How do you cover a surface where acidic side chains sit among hydrophobic and aromatic ones? A binder has to bury the greasy parts without stripping water from charges it cannot pair. That is the problem here for a 119-residue nanobody against 2-amino-4-hydroxy-6-hydroxymethyldihydropteridine pyrophosphokinase, a folate biosynthesis enzyme, from Flavobacteriales.

Target sequence: MKEGKKIVLSIGTNQGDKLENIVQCIQLIKEKIGMVTQVSKIYQTPSWGFESDPFFNCALELVSNKTPIETLELALAIEQEMGRTRSEQLGYQSRIIDIDLILFGNEVVDSEQLQLPHPLMQERKFVLLPLTDLNLDWEHPILKQSIPVLLENCSDQSECVVVQALAFL

Starting nanobody: QVQLQESGGGLVQAGGSLRLSCAASGFTFSRYIMGWYRQAPGKEREFVAWIFPTGSTFYADSVKGRFTISRDNAKNTVYLQMNSLKPEDTAVYYCARIDYSLRTRTYYWGQGTQVTVSS

Structure prediction before any mutation:
Amino acid sequence: MKEGKKIVLSIGTNQGDKLENIVQCIQLIKEKIGMVTQVSKIYQTPSWGFESDPFFNCALELVSNKTPIETLELALAIEQEMGRTRSEQLGYQSRIIDIDLILFGNEVVDSEQLQLPHPLMQERKFVLLPLTDLNLDWEHPILKQSIPVLLENCSDQSECVVVQALAFL
Amino acid sequence: QVQLQESGGGLVQAGGSLRLSCAASGFTFSRYIMGWYRQAPGKEREFVAWIFPTGSTFYADSVKGRFTISRDNAKNTVYLQMNSLKPEDTAVYYCARIDYSLRTRTYYWGQGTQVTVSS
Repeated sequence: MKEGKKIVLSIGTNQGDKLENIVQCIQLIKEKIGMVTQVSKIYQTPSWGFESDPFFNCALELVSNKTPIETLELALAIEQEMGRTRSEQLGYQSRIIDIDLILFGNEVVDSEQLQLPHPLMQERKFVLLPLTDLNLDWEHPILKQSIPVLLENCSDQSECVVVQALAFL
Repeated sequence: QVQLQESGGGLVQAGGSLRLSCAASGFTFSRYIMGWYRQAPGKEREFVAWIFPTGSTFYADSVKGRFTISRDNAKNTVYLQMNSLKPEDTAVYYCARIDYSLRTRTYYWGQGTQVTVSS
């Protein structure tokens, strides 16, 4: 039995049935990327745009033998698949889910297409807050801080509120 | 500065074929996801195909088996071979570079090339 790497993804949606979108996204991740081992609470978080619905955000921990680049490719394919399925039902195409790669164990990746740990993670409450729900024994390999410390130091003052607990895993 | 220039569009009879090309410059072409999108009059721009740095490909269901995306990293060019064309494939076809970022995906678009499929 081959031991995979621990991967953390941040999931967001601000369109349609947001809870259903998250549930569907998690099922596709289980099917295509790896074994989901933890799911955070789901939070309502403010959007970054001038005019848009609030987001629902959560974080996933999973174990997978995929590389960082393979994981990015699969995540983007899932996003496109979910957008395509919705457009077939509604007669137009849009992106309804965001799957953001946050970290791969203690790996540091710094390429033009992909940077890990995600270079903005420490600046975004919608990323950090769900991560605190996971039992991560992890220190940022560059910043040398744990997730709770990163959240305490985060300047993002956004109001993020719990809308759903983890029970559906 | 990212530049994408499509070519190869035109008028073709239903059942025919076309090959689109997209010449890219201003970035390290081999490291980026490249794709094709299309937009018919009065409709939103829609996904057609992606080709990843690894060479993996992904297609919209409406074009699977008929269209093939490929890339030539030595020429900084991405191609779309379109076979068994249907009137429903009529659209402006756009080459794209796709960048990954938190909560967003940034697209760099070419100017587009018109494909018209007559009955």

Every structure and outcome below is a prediction model's reading of the interface, and none is measured in a lab. Numbering is sequential along each chain, not Kabat or IMGT, and residues are the binder's unless marked as the target's. Each mutant is built on and compared with the reference, meaning the best design so far.

L102S, in CDR3, is a predicted loss. The model cannot place either the starting nanobody or this mutant reliably, so no contact explains the cost of trading leucine for a small polar residue.

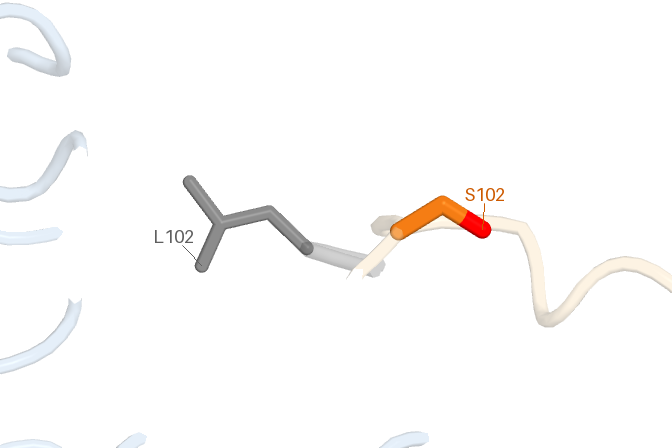
L102S with the old binder laid onto the new pose, old side chain gray and new orange; target residues, blue in close-ups, are too distant to be drawn here. In every panel, a dashed line is a polar contact in that particular model; the text counts only contacts that most of the models share.

Y59V/D99T leaves the prediction about where it was. CDR2 loses an aromatic ring and CDR3 a negative charge, but the binding mode stays uncertain and neither replacement is kept.

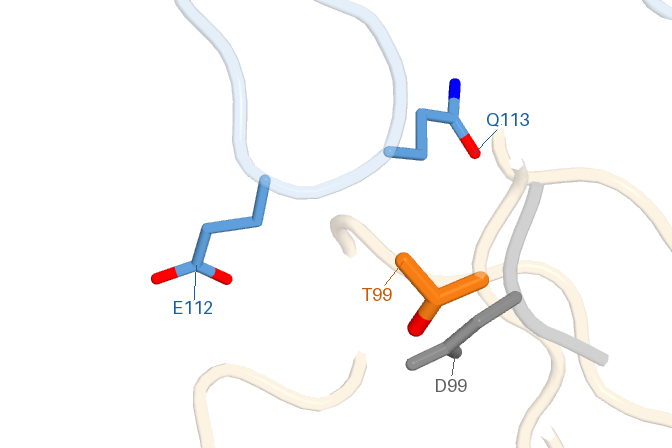
D99T beside target E112 and Q113.

R31H/F52Y is disfavored by the calculation. It largely removes a positive charge from CDR1 and adds a hydroxyl in CDR2, again with no dependable geometry to interpret.

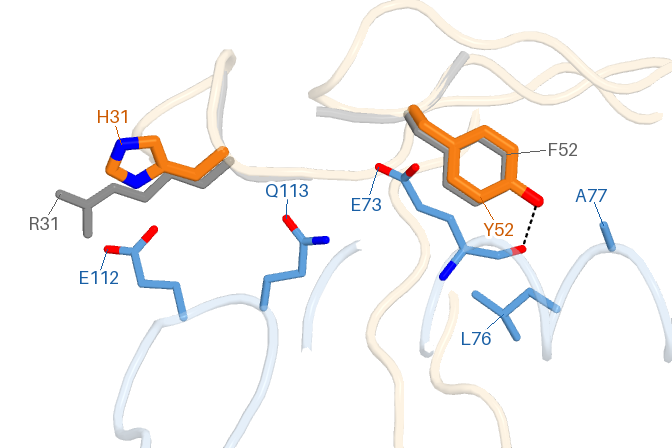
R31H/F52Y with target E73, L76, A77, E112 and Q113.

With T54E/Y100F/R103E, the modelled interaction gets weaker. CDR2 and CDR3 each acquire a glutamate, which might suit an acidic surface poorly, but the placement is too uncertain to tell. The starting design remains the reference.

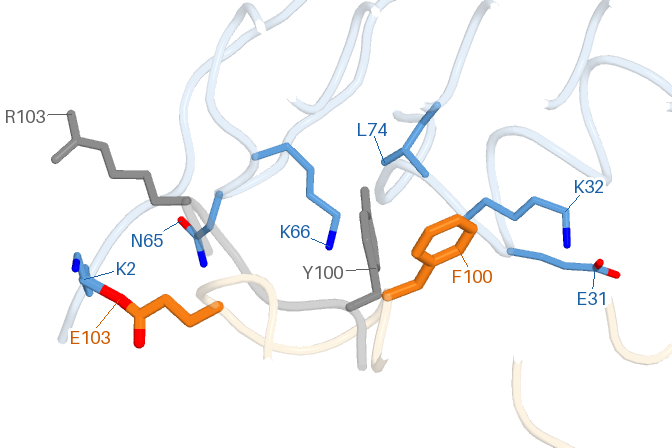
Y100F/R103E with the old binder laid onto the new pose, near target K2, E31, K32, N65, K66 and L74.

P53L, in CDR2, brings a large predicted gain and becomes the reference. The nanobody now has a well-defined position, with L53 resting against target I69 and Q113 and its backbone hydrogen bonding to target E73. Leucine offers a longer hydrophobic side chain, a backbone NH that proline lacks, and more freedom for the loop. Any of these could help CDR2 settle against the target helix.

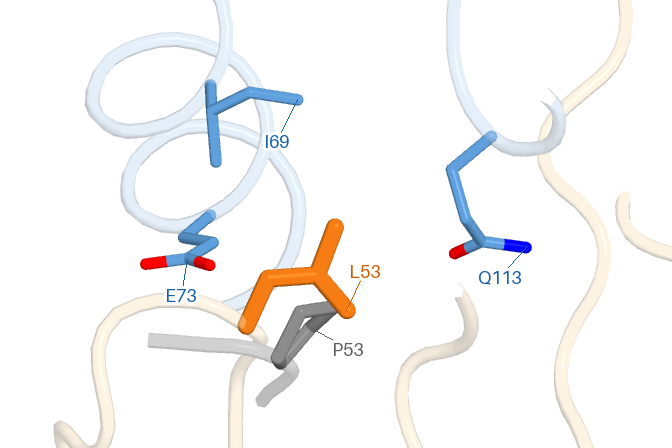
P53L among target I69, E73 and Q113.

The pair R31K/S101D is favored by the calculation, and both replacements are carried forward. In CDR1, K31 still lies against target E112 but lacks the arginine's salt bridge. In CDR3, S101 only grazed target D100, whereas D101 hydrogen bonds to target H118. Its neighbor L102 lets go of target R124 and F126. The carboxylate-histidine pairing plausibly outweighs these losses, though neither replacement is tested alone.

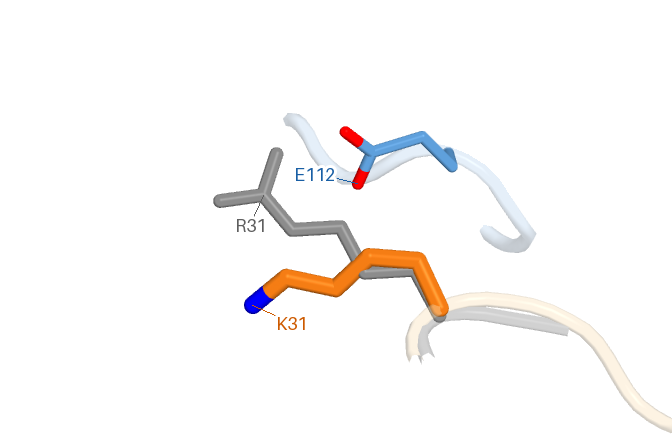
R31K next to target E112.

With R103L/R105W, the modelled interface deteriorates sharply, and the nanobody can no longer be placed reliably. In the reference, R103 lies against target W48, F55 and F126, and hydrogen bonds to target T45, N57 and the P46 backbone. Its own backbone bonds to target R95 and D100. R105 forms salt bridges with target E79 and D100 and bonds to the backbone of target I99, despite lying against the like-charged target R95. Leucine and tryptophan offer bulk but probably cannot replace this polar network in CDR3.

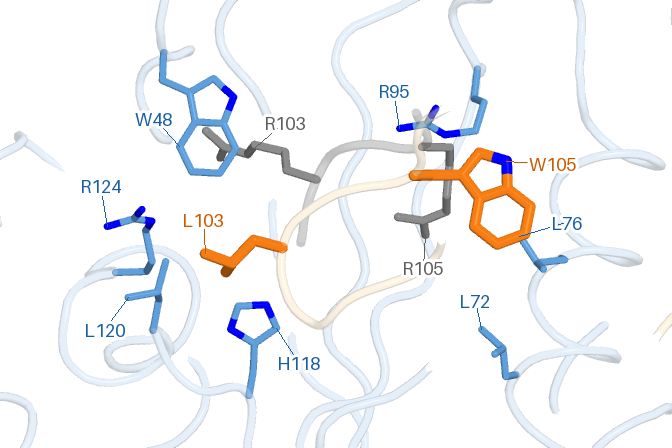
R103L/R105W laid onto the earlier design's pose, with target residues including W48, L76, R95 and H118.

I33V/F58Y/R103F is a large predicted loss and also leaves the binding mode unresolved. The reference has I33, in CDR1, touching target Q113 and bonding to it through the backbone, while F58, in CDR2, covers target A77 and Q80. Those two replacements are conservative, so suspicion falls on R103F: a ring may suit aromatic neighbors, but it cannot donate arginine's hydrogen bonds.

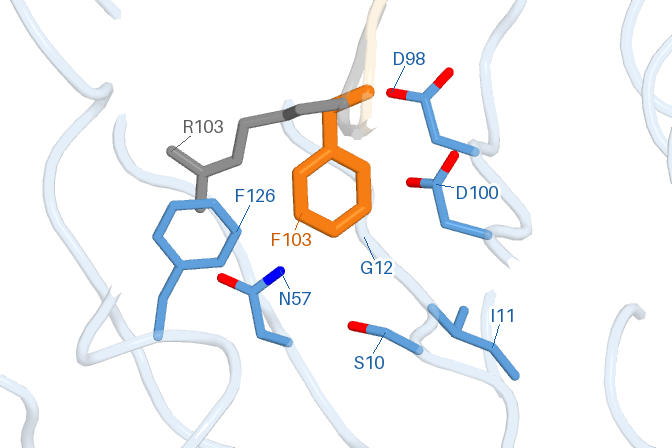
R103F with target residues including N57, D98, D100 and F126.

L53R/R103V is strongly disfavored, with no trustworthy placement. It puts a charge where leucine met target I69 and leaves a short hydrocarbon where arginine reached target T45 and N57. Either change could be enough.

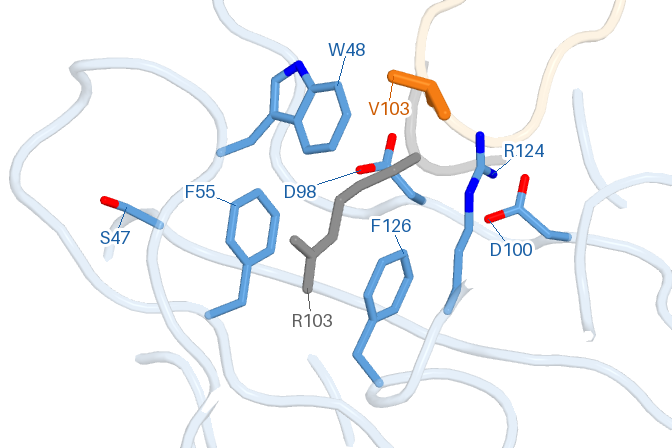
R103V with target residues including W48, F55, D100 and F126.

W50M, in CDR2, weakens the modelled interaction. Tryptophan spans target L76 and Q80 on the helix, while methionine reaches only the glutamine. Framework Y37 gains a hydrogen bond to target Q80 and F52 picks up target L76, but I33 loses its backbone bond to target Q113. The broad, rigid indole seems to seat the nanobody better than a flexible chain does.

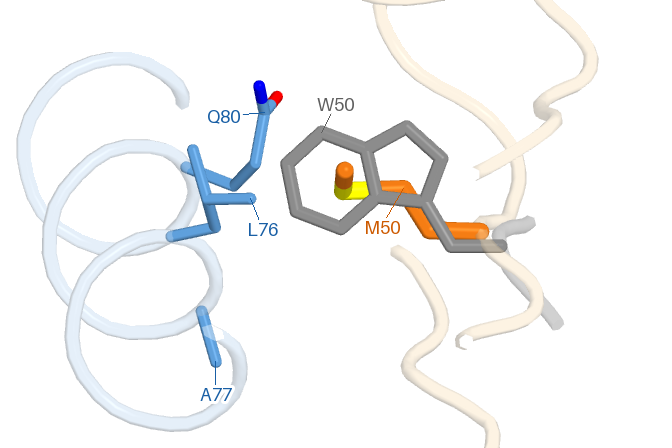
W50M facing target L76, A77 and Q80.

For W50L/I98K, the predicted loss is large, and the model finds no clear position for the binder. The indole is removed again, and CDR3 gains a charge at a residue whose backbone bonded to target Q113. Lysine may be hard to bury there, but its effect cannot be separated from the leucine's.

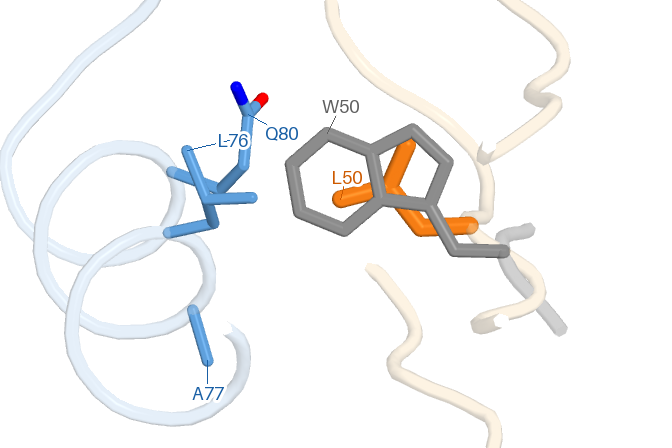
W50L beside target L76, A77 and Q80.

F29V, in CDR1, is disfavored by the calculation. Neither side chain makes lasting contact with the target, yet Y32 comes away from target Q113, and the backbone bonds from I33 to target Q113 and from L53 to target E73 disappear. The likely explanation is that phenylalanine supports the loops from within and valine is too small to do so.

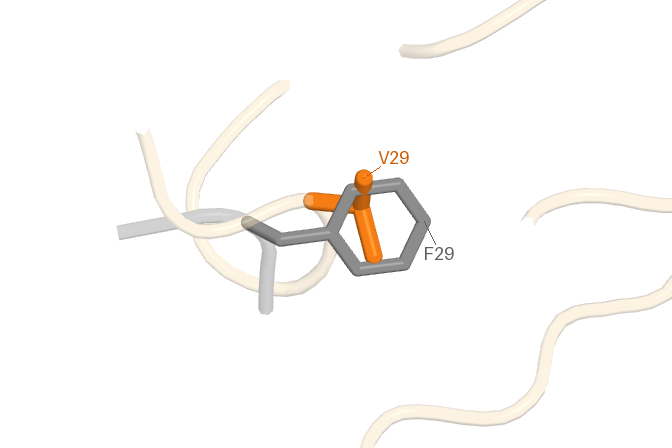
F29V, with no target residue near enough to be drawn.

K31D/Y32S makes the modelled interaction much weaker. D31 still touches target E112, but now sets one carboxylate beside another. Y32 covered target E112 and Q113, whereas serine only brushes the latter. I33 loses its backbone bond to target Q113, and L53 loses its hold on target I69 and E73. New CDR2 contacts (F52 with target L76, T54 with target I69, S56 with target E73) do not appear to offset the likely repulsion and lost packing.

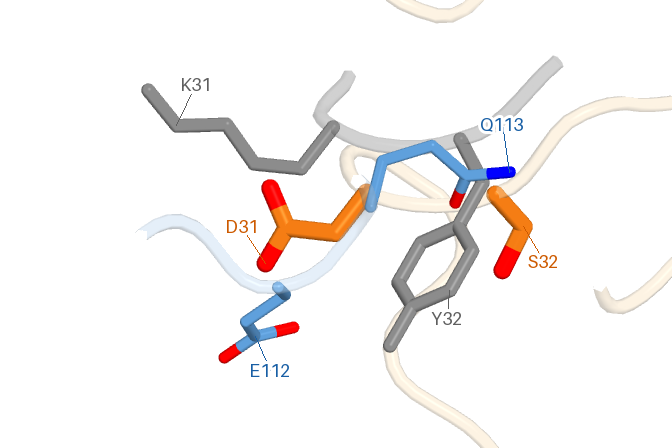
K31D/Y32S opposite target E112 and Q113.

With L102H/T104W in CDR3, the modelled interface deteriorates badly. L102 sat against target D100, H118 and V127. Histidine instead hydrogen bonds to target H118 and touches it and target P119. W104 only skims target W48, much as threonine skimmed target R95. K31 gains a salt bridge to target E112 and Y100 a backbone bond to target Q113, but I33, D101 and R103 lose their bonds to target Q113, H118 and T45, respectively. The new rings may be disturbing a loop that already fits.

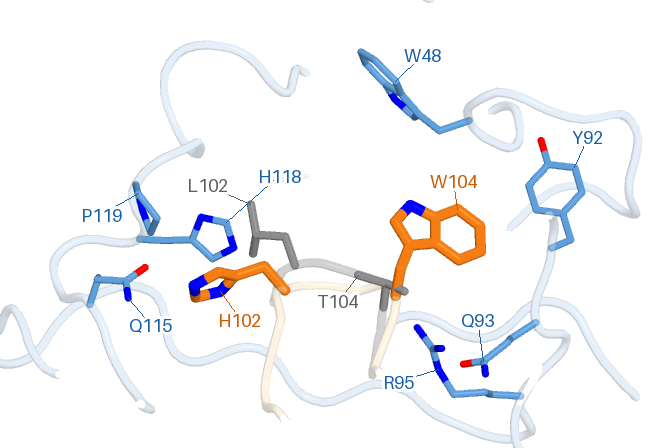
L102H/T104W with target residues including W48, R95, H118 and P119.

W50S/F52N/R103L gives a large predicted loss and no reliable complex. Small polar residues replace the CDR2 rings that covered target E73, L76 and Q80, and CDR3 loses the R103 guanidinium. Both regions probably suffer.

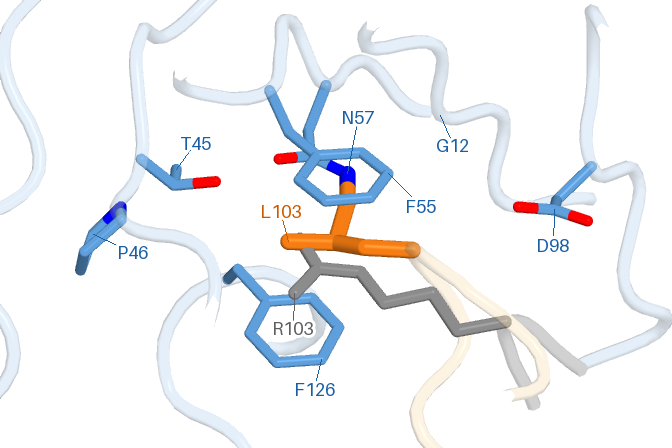
R103L with target residues including T45, P46, F55, N57 and F126.

Y107F is essentially neutral in the calculation and is not kept. Neither ring engages the target consistently at this CDR3 position, so the hydroxyl appears dispensable.

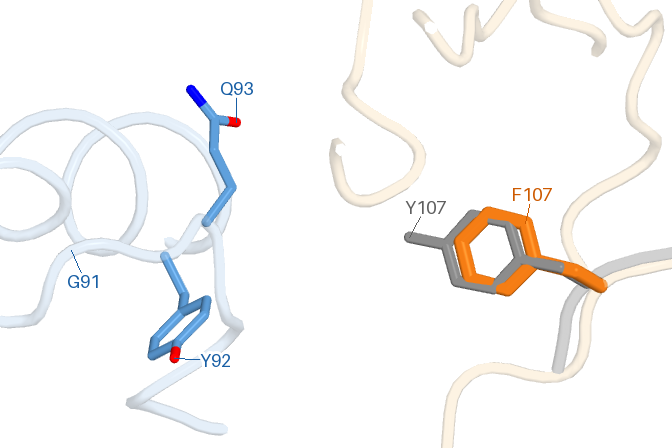
Y107F with target G91, Y92 and Q93.

With F58Y/I98L/D99I, the modelled interface improves, and this mutant becomes the reference. Y58 covers target A77 and Q80 as phenylalanine did. L98 keeps the backbone bond to target Q113 and adds packing against target L76, perhaps because leucine branches farther from the backbone. Position 99 only grazes target Q113 before and after, and Y32 loses its contact with that glutamine. The extra packing and the removal of a negative charge could both contribute. F58Y is evidently tolerated here, making it a less likely cause of its earlier mutant's loss.

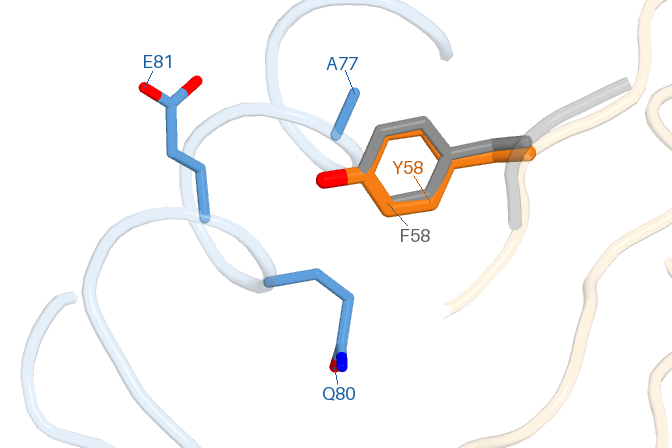
F58Y against target A77, Q80 and E81.

S56R/L98I/Y107R is a predicted loss. Positions 56 and 107 make no persistent target contact before or after. Restoring I98 preserves the backbone bond but gives up target L76, while L102 regains target F126. This fits a preference for leucine at 98, although the added arginines could act indirectly.

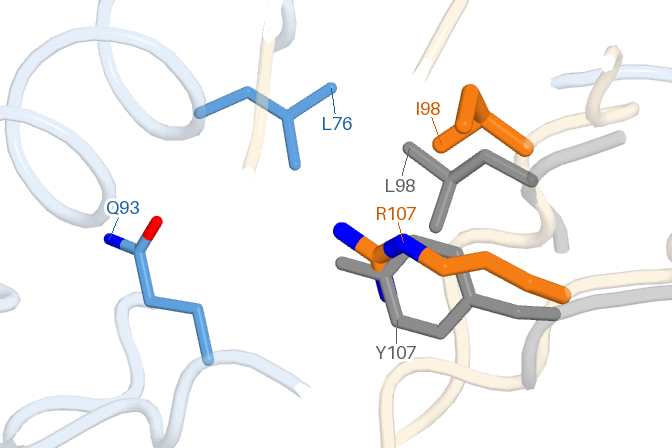
L98I/Y107R with target L76 and Q93.

The best design overall is R31K/P53L/F58Y/I98L/D99I/S101D, a large predicted gain over the start, with a confidently modelled interface.

Final sequence: QVQLQESGGGLVQAGGSLRLSCAASGFTFSKYIMGWYRQAPGKEREFVAWIFLTGSTYYADSVKGRFTISRDNAKNTVYLQMNSLKPEDTAVYYCARLIYDLRTRTYYWGQGTQVTVSS

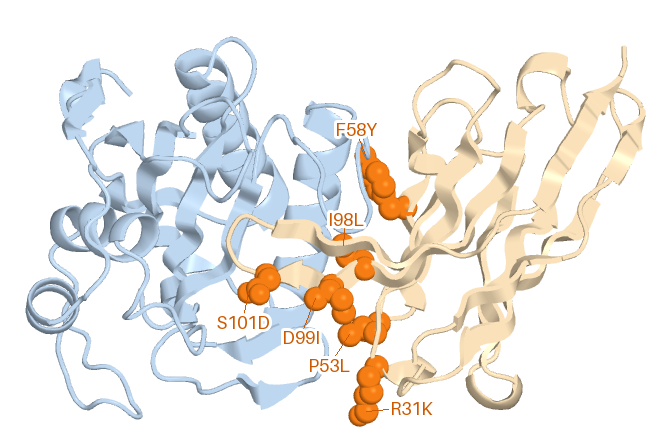
The final complex, with the target pale blue, the binder pale orange and side chains that differ from the start shown as orange spheres.

Along the target helix from I69 to Q80, the predictions favor hydrophobic and aromatic cover: leucine at binder positions 53 and 98, tryptophan at 50, and rings at 47, 52 and 58. P53L is the only gain traced to a single replacement. Y100 adds packing against target L72, L76 and L114 in the final model and hydrogen bonds to the backbone of target I99 and L101.

Elsewhere in CDR3, the favored designs pair polar groups closely. R103 reaches target T45 and N57 amid aromatic residues, R105 meets target E79 and D100, and D101 bonds to target H118 next to a hydrophobic L102. Every mutant lacking R103 is disfavored, though each carries other replacements too. Backbone bonds to target Q113 and E73 also seem worth protecting, since the one made by I33 repeatedly disappears in predicted losses.

The calculations argue against shrinking F29 or W50, combining an acid at 31 with a small residue at 32 opposite target E112, and putting rings at 102 and 104 together. They favor hydrocarbon against the helix, matched partners for the target's polar groups, and intact support for the loops that present them.